# Mutations in a minibinder against a Lichtheimia CWF21 domain-containing protein

The target was a CWF21 domain-containing protein from Lichtheimia, possibly a single domain of it.

Target sequence: MPQQDKLNAQKIHQYLMELDSQAADTGRHRYTAKEVQYMQERLNEIEQLYKQDVLGEYTASKDDPEHQTQSQIANEIKSTRDTLKQMRNNAL

Starting binder sequence: SNADEIAAITRQIARDRRSIRRDQAAARGYRRRLREVRGRPGRSEDDEAEEARLQLFLNLARAGVNETRLNIARLRRRRARLQ

Folding the sequences together gives this model.
């Protein structure tokens, strides 16, 4: 197996930029249901990994700057899930 | 050796900082395009789809920045333990 890279938000973002470039070339502005489902599945994997990462390295202090950043990531994952749900409703 | 690992960590932190700058620039672009789409009179289905796509990109760019910030903090702690 090749060296494992964590699936993360940057990899999903890069994937979406590739899809967006392909859509611009074809004049398409919407993702298909399959593309949105793929993104939802990747987000589920990221959320699972993030939960494992937080539990494995949890600090007890709310004053820890890392705790604040972890909360921001959780909010961004939730917002991303909500956006993908809307996109699923409008998918081609 | 510890010296080799410290140097590798330092290089990774530099890469992570560049990645943050890149994602922050992307996020500023997505915010600007979102303001433009949201300011259009009347809403078409295409406008709604473009807004959702840009919001998705913004969310992921911001998440990437925050994930990278966590990685830098962890790398700094690992480096400190080697010193």
């Amino acid at each position: 197996m090749p060296q494992q890279d964590k699936l993360n938000a940057q990899k999903i973002h890069q994937y979406l930029m590739e899809l967006d470039s392909q859509a611009a070339d074809t004049g398409r502005h919407r993702y298909t249901a399959k593309e949105v489902q793929y993104m939802q599945e990747r987000l589920n994997e990221i959320e699972q990994l993030y939960k494992q990462d937080v539990l494995g390295e949890y600090t007890a202090s709310k004053d820890d700057p890392e705790h604040q950043t972890q909360s921001q990531i959780a909010n961004e994952i939730k917002s991303t899930r909500d956006t993908l749900k809307q996109m699923r409703n409008n998918a081609l | 050796s510890n010296a080799d690992e410290i140097a590798a960590i330092t290089r990774q932190i530099a890469r992570d900082r560049r990645s943050i700058r890149r994602d922050q620039a992307a996020a500023r672009g997505y915010r600007r395009r979102l303001r433009e789409v949201r300011g259009r009179p009347g809403r078409s289905e295409d406008d709604e789809a473009e807004e959702a796509r840009l919001q998705l990109f913004l969310n992921l760019a911001r998440a990437g920045v925050n994930e990278t910030r966590l990685n830098i903090a962890r790398l700094r702690r690992r480096r400190a333990r080697l010193q």

All structures and outcomes below were computed, and none was confirmed by experiment.

Trial 1. Mutating N to T at position 66, in the binder's second helix, made the modelled interaction far weaker. N66 had rested against target T69 and I73 and hydrogen-bonded to E76, whereas the variant could not be placed reliably. Threonine may have been too short, or too poorly suited to a helix, to replace it. The starting sequence remained the working design.

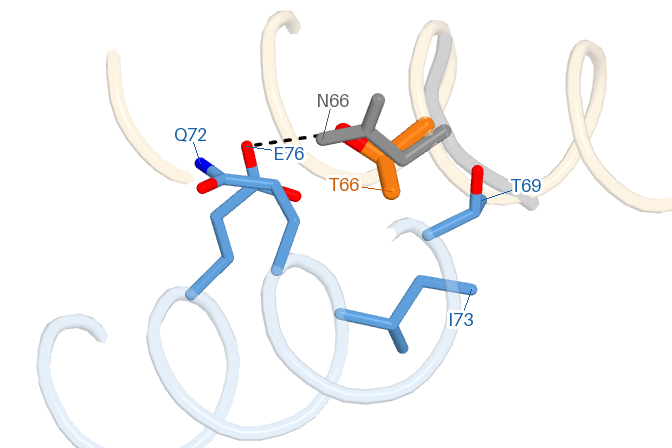
N to T at position 66 near target T69, I73 and E76, with the old side chain gray, the new one orange and target residues blue. Only one of the repeated predictions is pictured each time, with dashes for its possible hydrogen bonds; a bond that most other predictions lack is treated as absent in the text.

Trial 2. With G to A at position 64, in the second helix, the binder was predicted to bind more weakly. Glycine had only grazed target A9 and Q10. Alanine pressed against Q10, while binder Y30 lost its packing on target H13 and binder D46 its salt bridge to target R30. Even a methyl group may have crowded this spot, and glycine was kept.

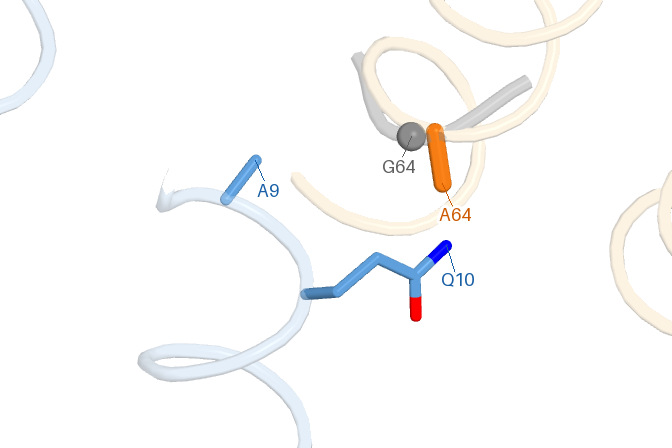
G to A at position 64, beside target A9 and Q10.

Trial 3. The mutation E to I at position 67, in the second helix, left the modelled interaction about the same. Glutamate had touched target N8, A9 and I73 and hydrogen-bonded to the A9 backbone. Isoleucine lay against A9, I12 and I73, while the binder's Y30 and D46 lost their target contacts. Nonpolar packing apparently just offset the losses, and the mutation was not adopted.

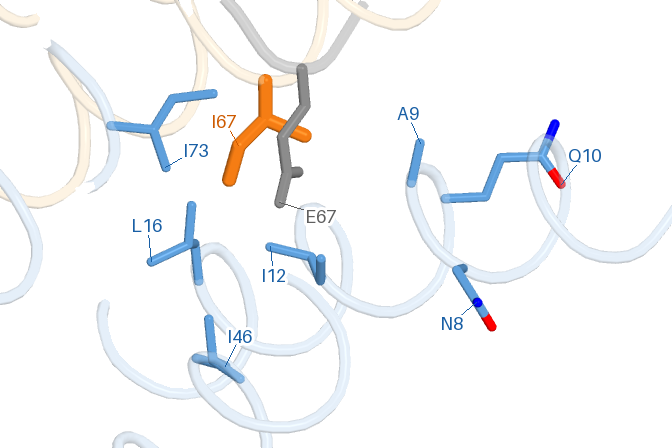
E to I at position 67, among target N8, A9, I12 and I73.

Trial 4. A binder carrying L to F at position 70, in the second helix, was expected to be far weaker. Phenylalanine met the same target residues as leucine, E66 and Q70, but binder R74 lost its salt bridge to target E66. The bulkier ring may have disturbed that pairing without finding a new partner. Leucine stayed.

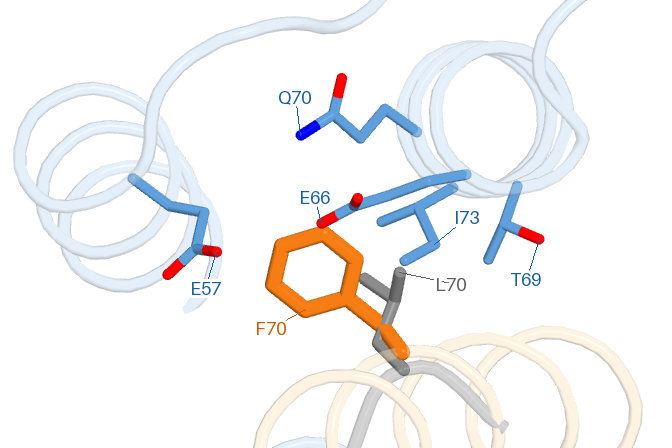
L to F at position 70, near target E66 and Q70.

Trial 5. The modelled interaction became much weaker with N to D at position 59, in the second helix. Asparagine had hydrogen-bonded to target S79 and T83; with aspartate, no dependable complex emerged. Aspartate has a similar shape but cannot donate a side-chain hydrogen bond, and its charge may have been unwelcome near target E76. The mutation was discarded.

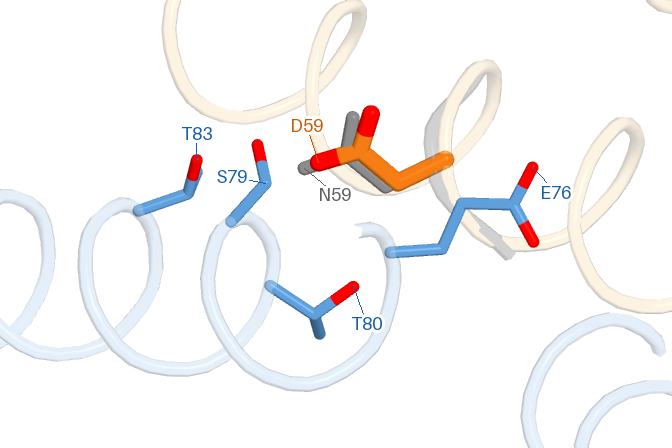
N to D at position 59, overlaid on the earlier pose near target E76, S79 and T83.

Trial 6. Changing A to F at position 26, in the first helix, gave a binder predicted to bind far more weakly. Alanine had scarcely reached target H13, whereas phenylalanine packed against M17. That plausible nonpolar contact did not explain the decline. The working design was unchanged.

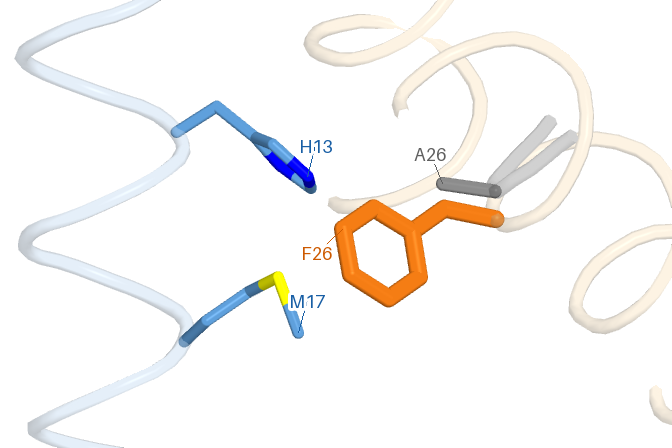
A to F at position 26, beside target H13 and M17.

Trial 7. The variant with L to N at position 60, in the second helix, was expected to be a much weaker binder and was rejected. Leucine had nestled among target A9, I12, H13, L16 and T80, and without it the binder's placement was uncertain. A polar amide probably suited this largely hydrophobic patch poorly.

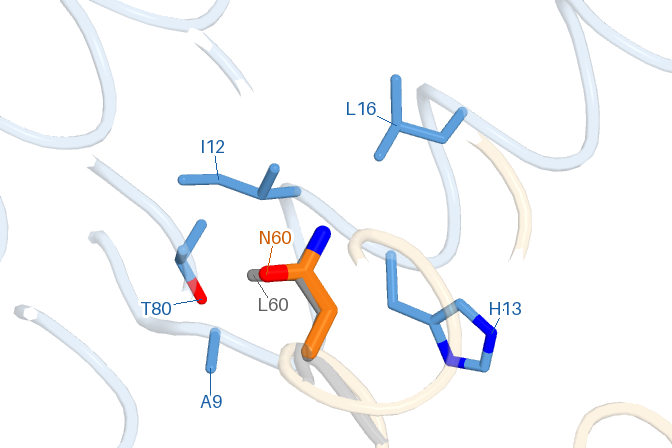
L to N at position 60, overlaid on the earlier pose among target A9, I12, H13, L16 and T80.

Trial 8. Substituting L to H at position 60 also greatly weakened the modelled interaction. Again no reliable pose was found. Histidine offered more bulk than asparagine, but its flat, polar ring presumably could not reproduce leucine's fit against target I12 and L16. L60 was retained.

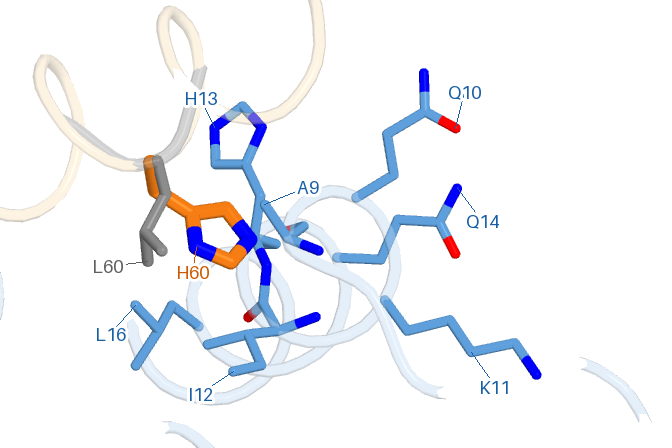
L to H at position 60, overlaid on the earlier pose near target I12, H13 and L16.

Trial 9. After L to H at position 56, one helical turn away, the binder was predicted to bind far more weakly. Leucine had contacted target L16, M39, L84 and M87, all hydrophobic, and the variant had no well-defined binding mode. Burying polar nitrogens there was probably costly, and leucine stayed.

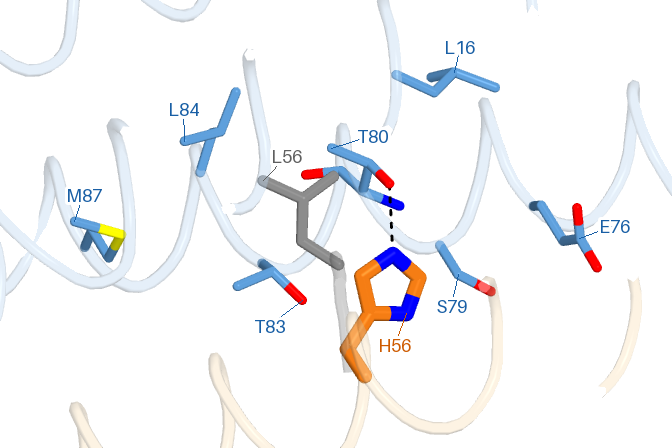
L to H at position 56, near target L16, L84 and M87.

Trial 10. Together, L to M at position 60 and E to D at position 67 made the modelled interaction far weaker. The variant could not be docked with confidence. Flexible methionine may have fitted less snugly by target I12 and L16, or the shorter aspartate may have missed the A9 backbone. The effects could not be separated, and neither mutation was kept.

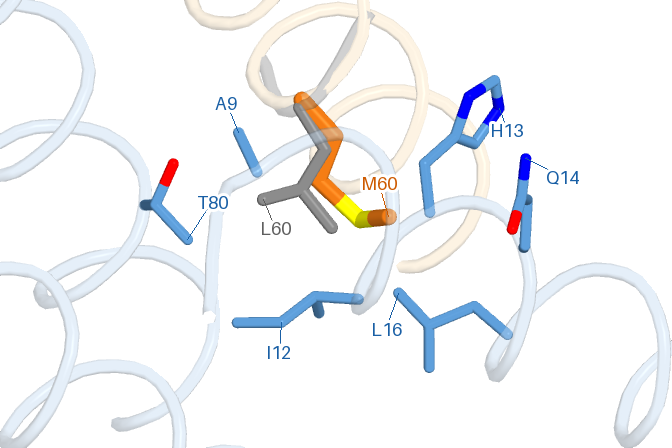
L to M at position 60, overlaid on the earlier pose near target A9, I12 and L16.

Trial 11. With R to L at position 74, late in the second helix, the design was expected to be a weaker binder. Arginine had formed salt bridges with target D53, E57 and E66, while leucine made no persistent contact. This acidic cluster appeared to need a long, positive partner, so R74 remained.

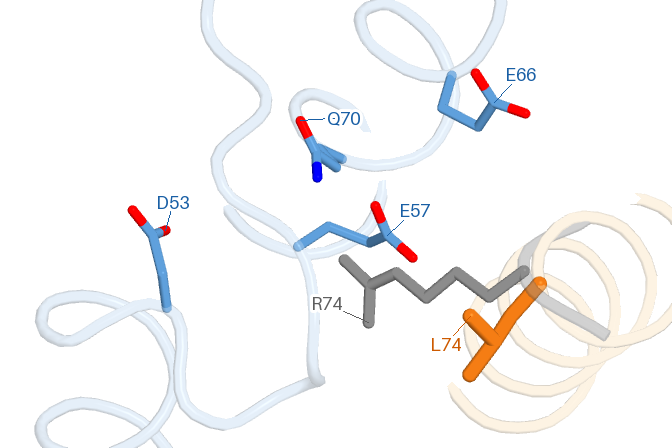
R to L at position 74, facing target D53, E57 and E66.

Trial 12. The mutation A to L at position 52, in the second helix, strengthened the modelled interaction. Alanine had touched only target M87; leucine also reached Q86 and N90, probably covering more of that helix's surface. Binder Q55 gained contact with target T83, and binder E67 with target L7 and the N8 backbone, although binder D46 parted from target R30 and binder L60 from target L16. This variant became the working design.

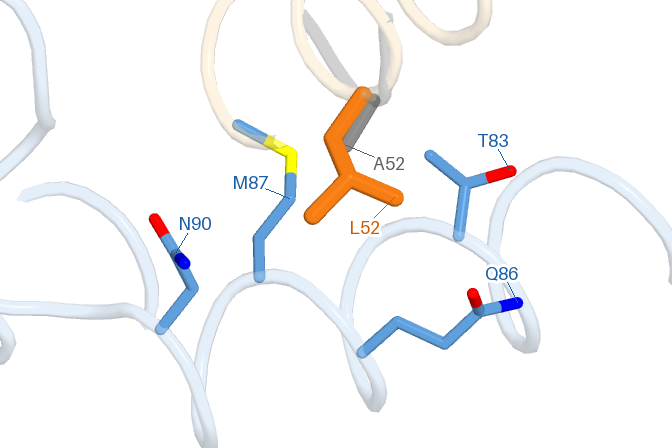
A to L at position 52, against target Q86, M87 and N90.

Trial 13. Combining R to E at position 53 with F to W at position 57, both in the second helix, gave a design predicted to bind more weakly. Arginine's salt bridge to target D20 gave way to a close approach of like charges, though contact with target Y31 persisted. Phenylalanine had covered target L16, M17 and D20, but tryptophan touched only D20. Repulsion or lost hydrophobic packing could have been responsible, and the pair was set aside.

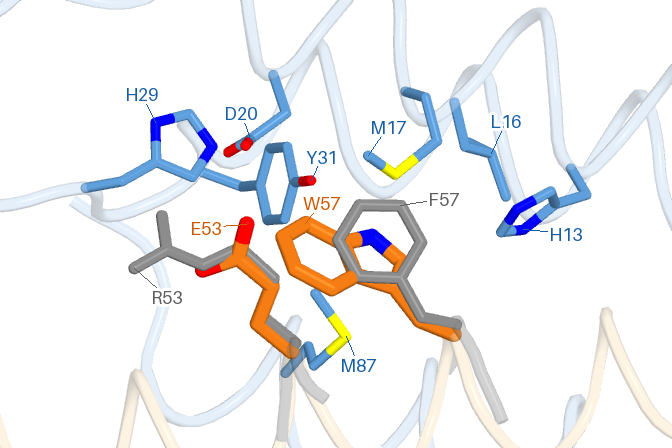
R to E at position 53 and F to W at position 57, near target L16, M17, D20 and Y31.

Trial 14. The design bearing A to F at position 26 and A to L at position 73 was expected to be a stronger binder. In the first helix, F26 packed on target H13 and M17, where alanine had made no stable contact. In the second, L73 reached target P65, where alanine had only brushed E66, and binder R77 gained a salt bridge to target D64. Since F26 alone had fared badly in trial 6, L73 may have supplied the benefit, but it was never tested alone and L52 was now present too. Both mutations entered the working design.

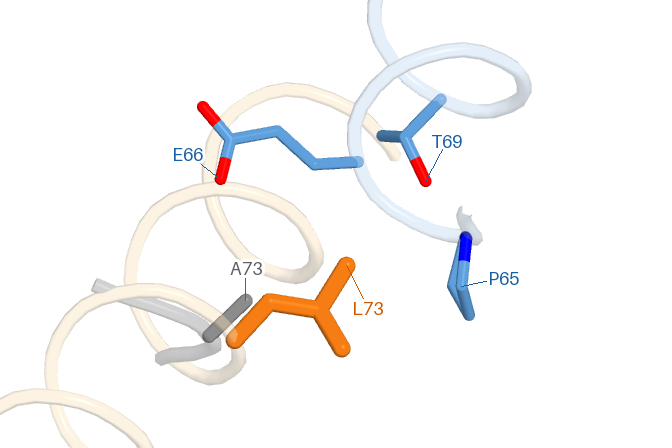
A to L at position 73, near target P65, E66 and T69.

Trial 15. The modelled interaction weakened sharply under F to W at position 26 and L to R at position 56. No credible pose remained to replace the packing of F26 on target H13 and M17, or of L56 on target L16, M39, L84 and M87. Charge in the latter hydrophobic patch was a likely cause, in keeping with trial 9, although tryptophan's bulk may have contributed. Both mutations were dropped.

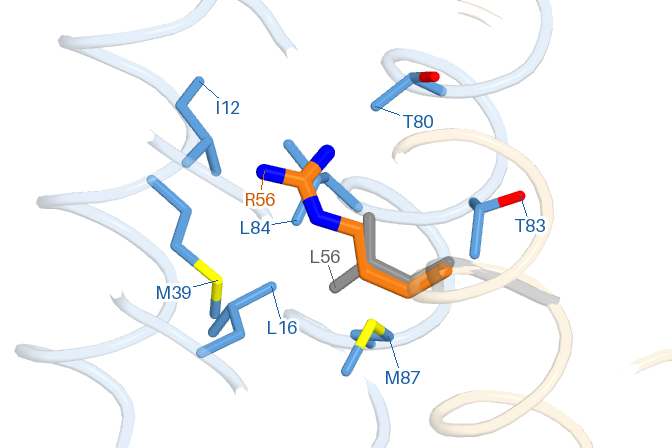
L to R at position 56, overlaid on the earlier pose among target L16, M39, L84 and M87.

Trial 16. With E to F at position 67, the binder was predicted to bind more weakly. Glutamate's contacts with target N8 and A9 were exchanged for packing on I12, L16, I46, Y50 and I73. The binder shifted, its S19 and D23 losing hydrogen bonds to target Q10 and its F26 leaving target H13. Seating the ring seemingly cost more elsewhere than it gained locally, so E67 stayed.

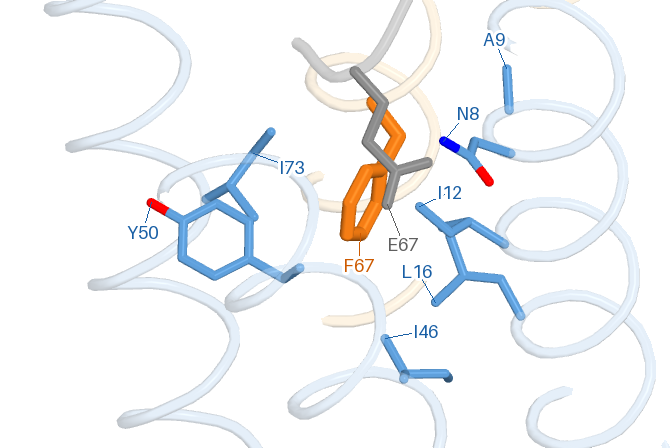
E to F at position 67, among target I12, L16, I46, Y50 and I73.

Trial 17. A much weaker binder was expected from L to H at position 52 together with E to I at position 67. Histidine still touched target Q86 and M87, while isoleucine gave up glutamate's hold on target N8 and A9 and met only I73. Isoleucine had been neutral in trial 3, which cast suspicion on polar histidine beside M87, though the background had since changed. Neither was carried forward.

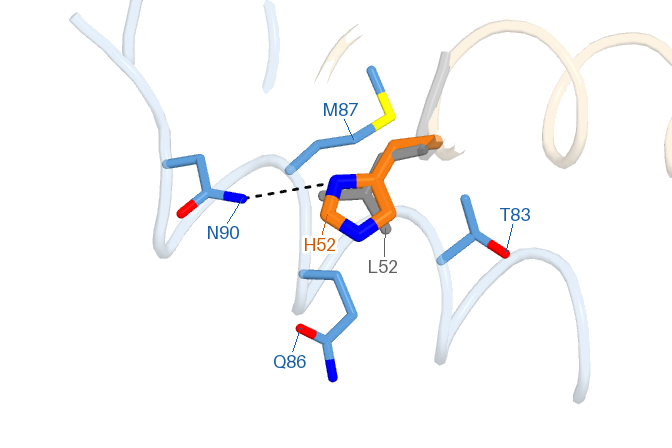
L to H at position 52, beside target Q86, M87 and N90.

Trial 18. On its own, R to E at position 53 yielded a binder predicted to bind more tightly. Arginine had paired with target D20 and leaned on Y31. Glutamate instead hydrogen-bonded to and packed against H29 and Y31 in a target loop. Binder D23 moved from target Q10 to H13, and binder Y30 from target H13 to L16. The loop contacts apparently outweighed the lost salt bridge, suggesting that W57 had been the liability in trial 13, albeit in a different background. The mutation was kept.

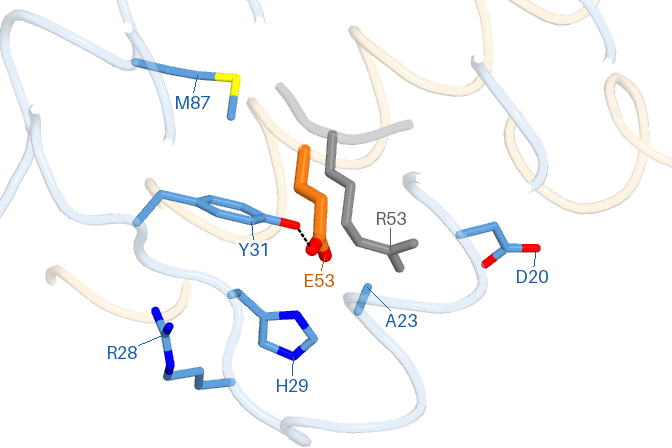
R to E at position 53, near target D20, H29 and Y31.

The best design carried F26, L52, E53 and L73 and was predicted to bind far more tightly than the starting one.

Final binder sequence: SNADEIAAITRQIARDRRSIRRDQAFARGYRRRLREVRGRPGRSEDDEAEELELQLFLNLARAGVNETRLNILRLRRRRARLQ

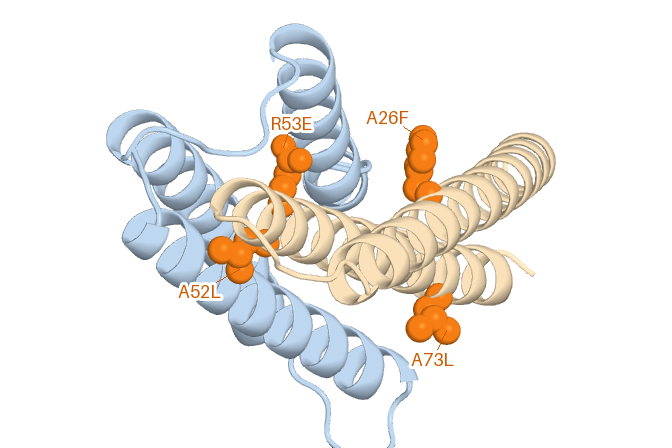
The final complex, with the target pale blue, the binder pale orange and the mutated side chains as orange spheres.

The predictions favored a hydrophobic center on the binder's second helix: leucine at 56 against target L84 and M87, phenylalanine at 57 over L16 and L19, and leucine at 60 against I12, Y15, L16 and T80. Leucine at 52 extended this surface to target Q86 and M87. Leucine at 73, by target P65, and phenylalanine at 26, by H13 and M17, were supported only as a pair.

Around that center, the predictions favored specific polar partners: asparagines at 59 and 66 for target T83 and E76, glutamate at 53 for H29 and Y31, and arginine at 74, accompanied by binder R77, for the acidic patch around target D53, D64 and E66. Glutamate at 67 bonded to the target's K11 and I12 backbone and to Y50, though isoleucine had been tolerated there early on. The changes to avoid were polar or charged residues at 56 and 60, aspartate at 59, threonine at 66, loss of charge at 74, a side chain in place of G64, and aromatic bulk at 67 or 70.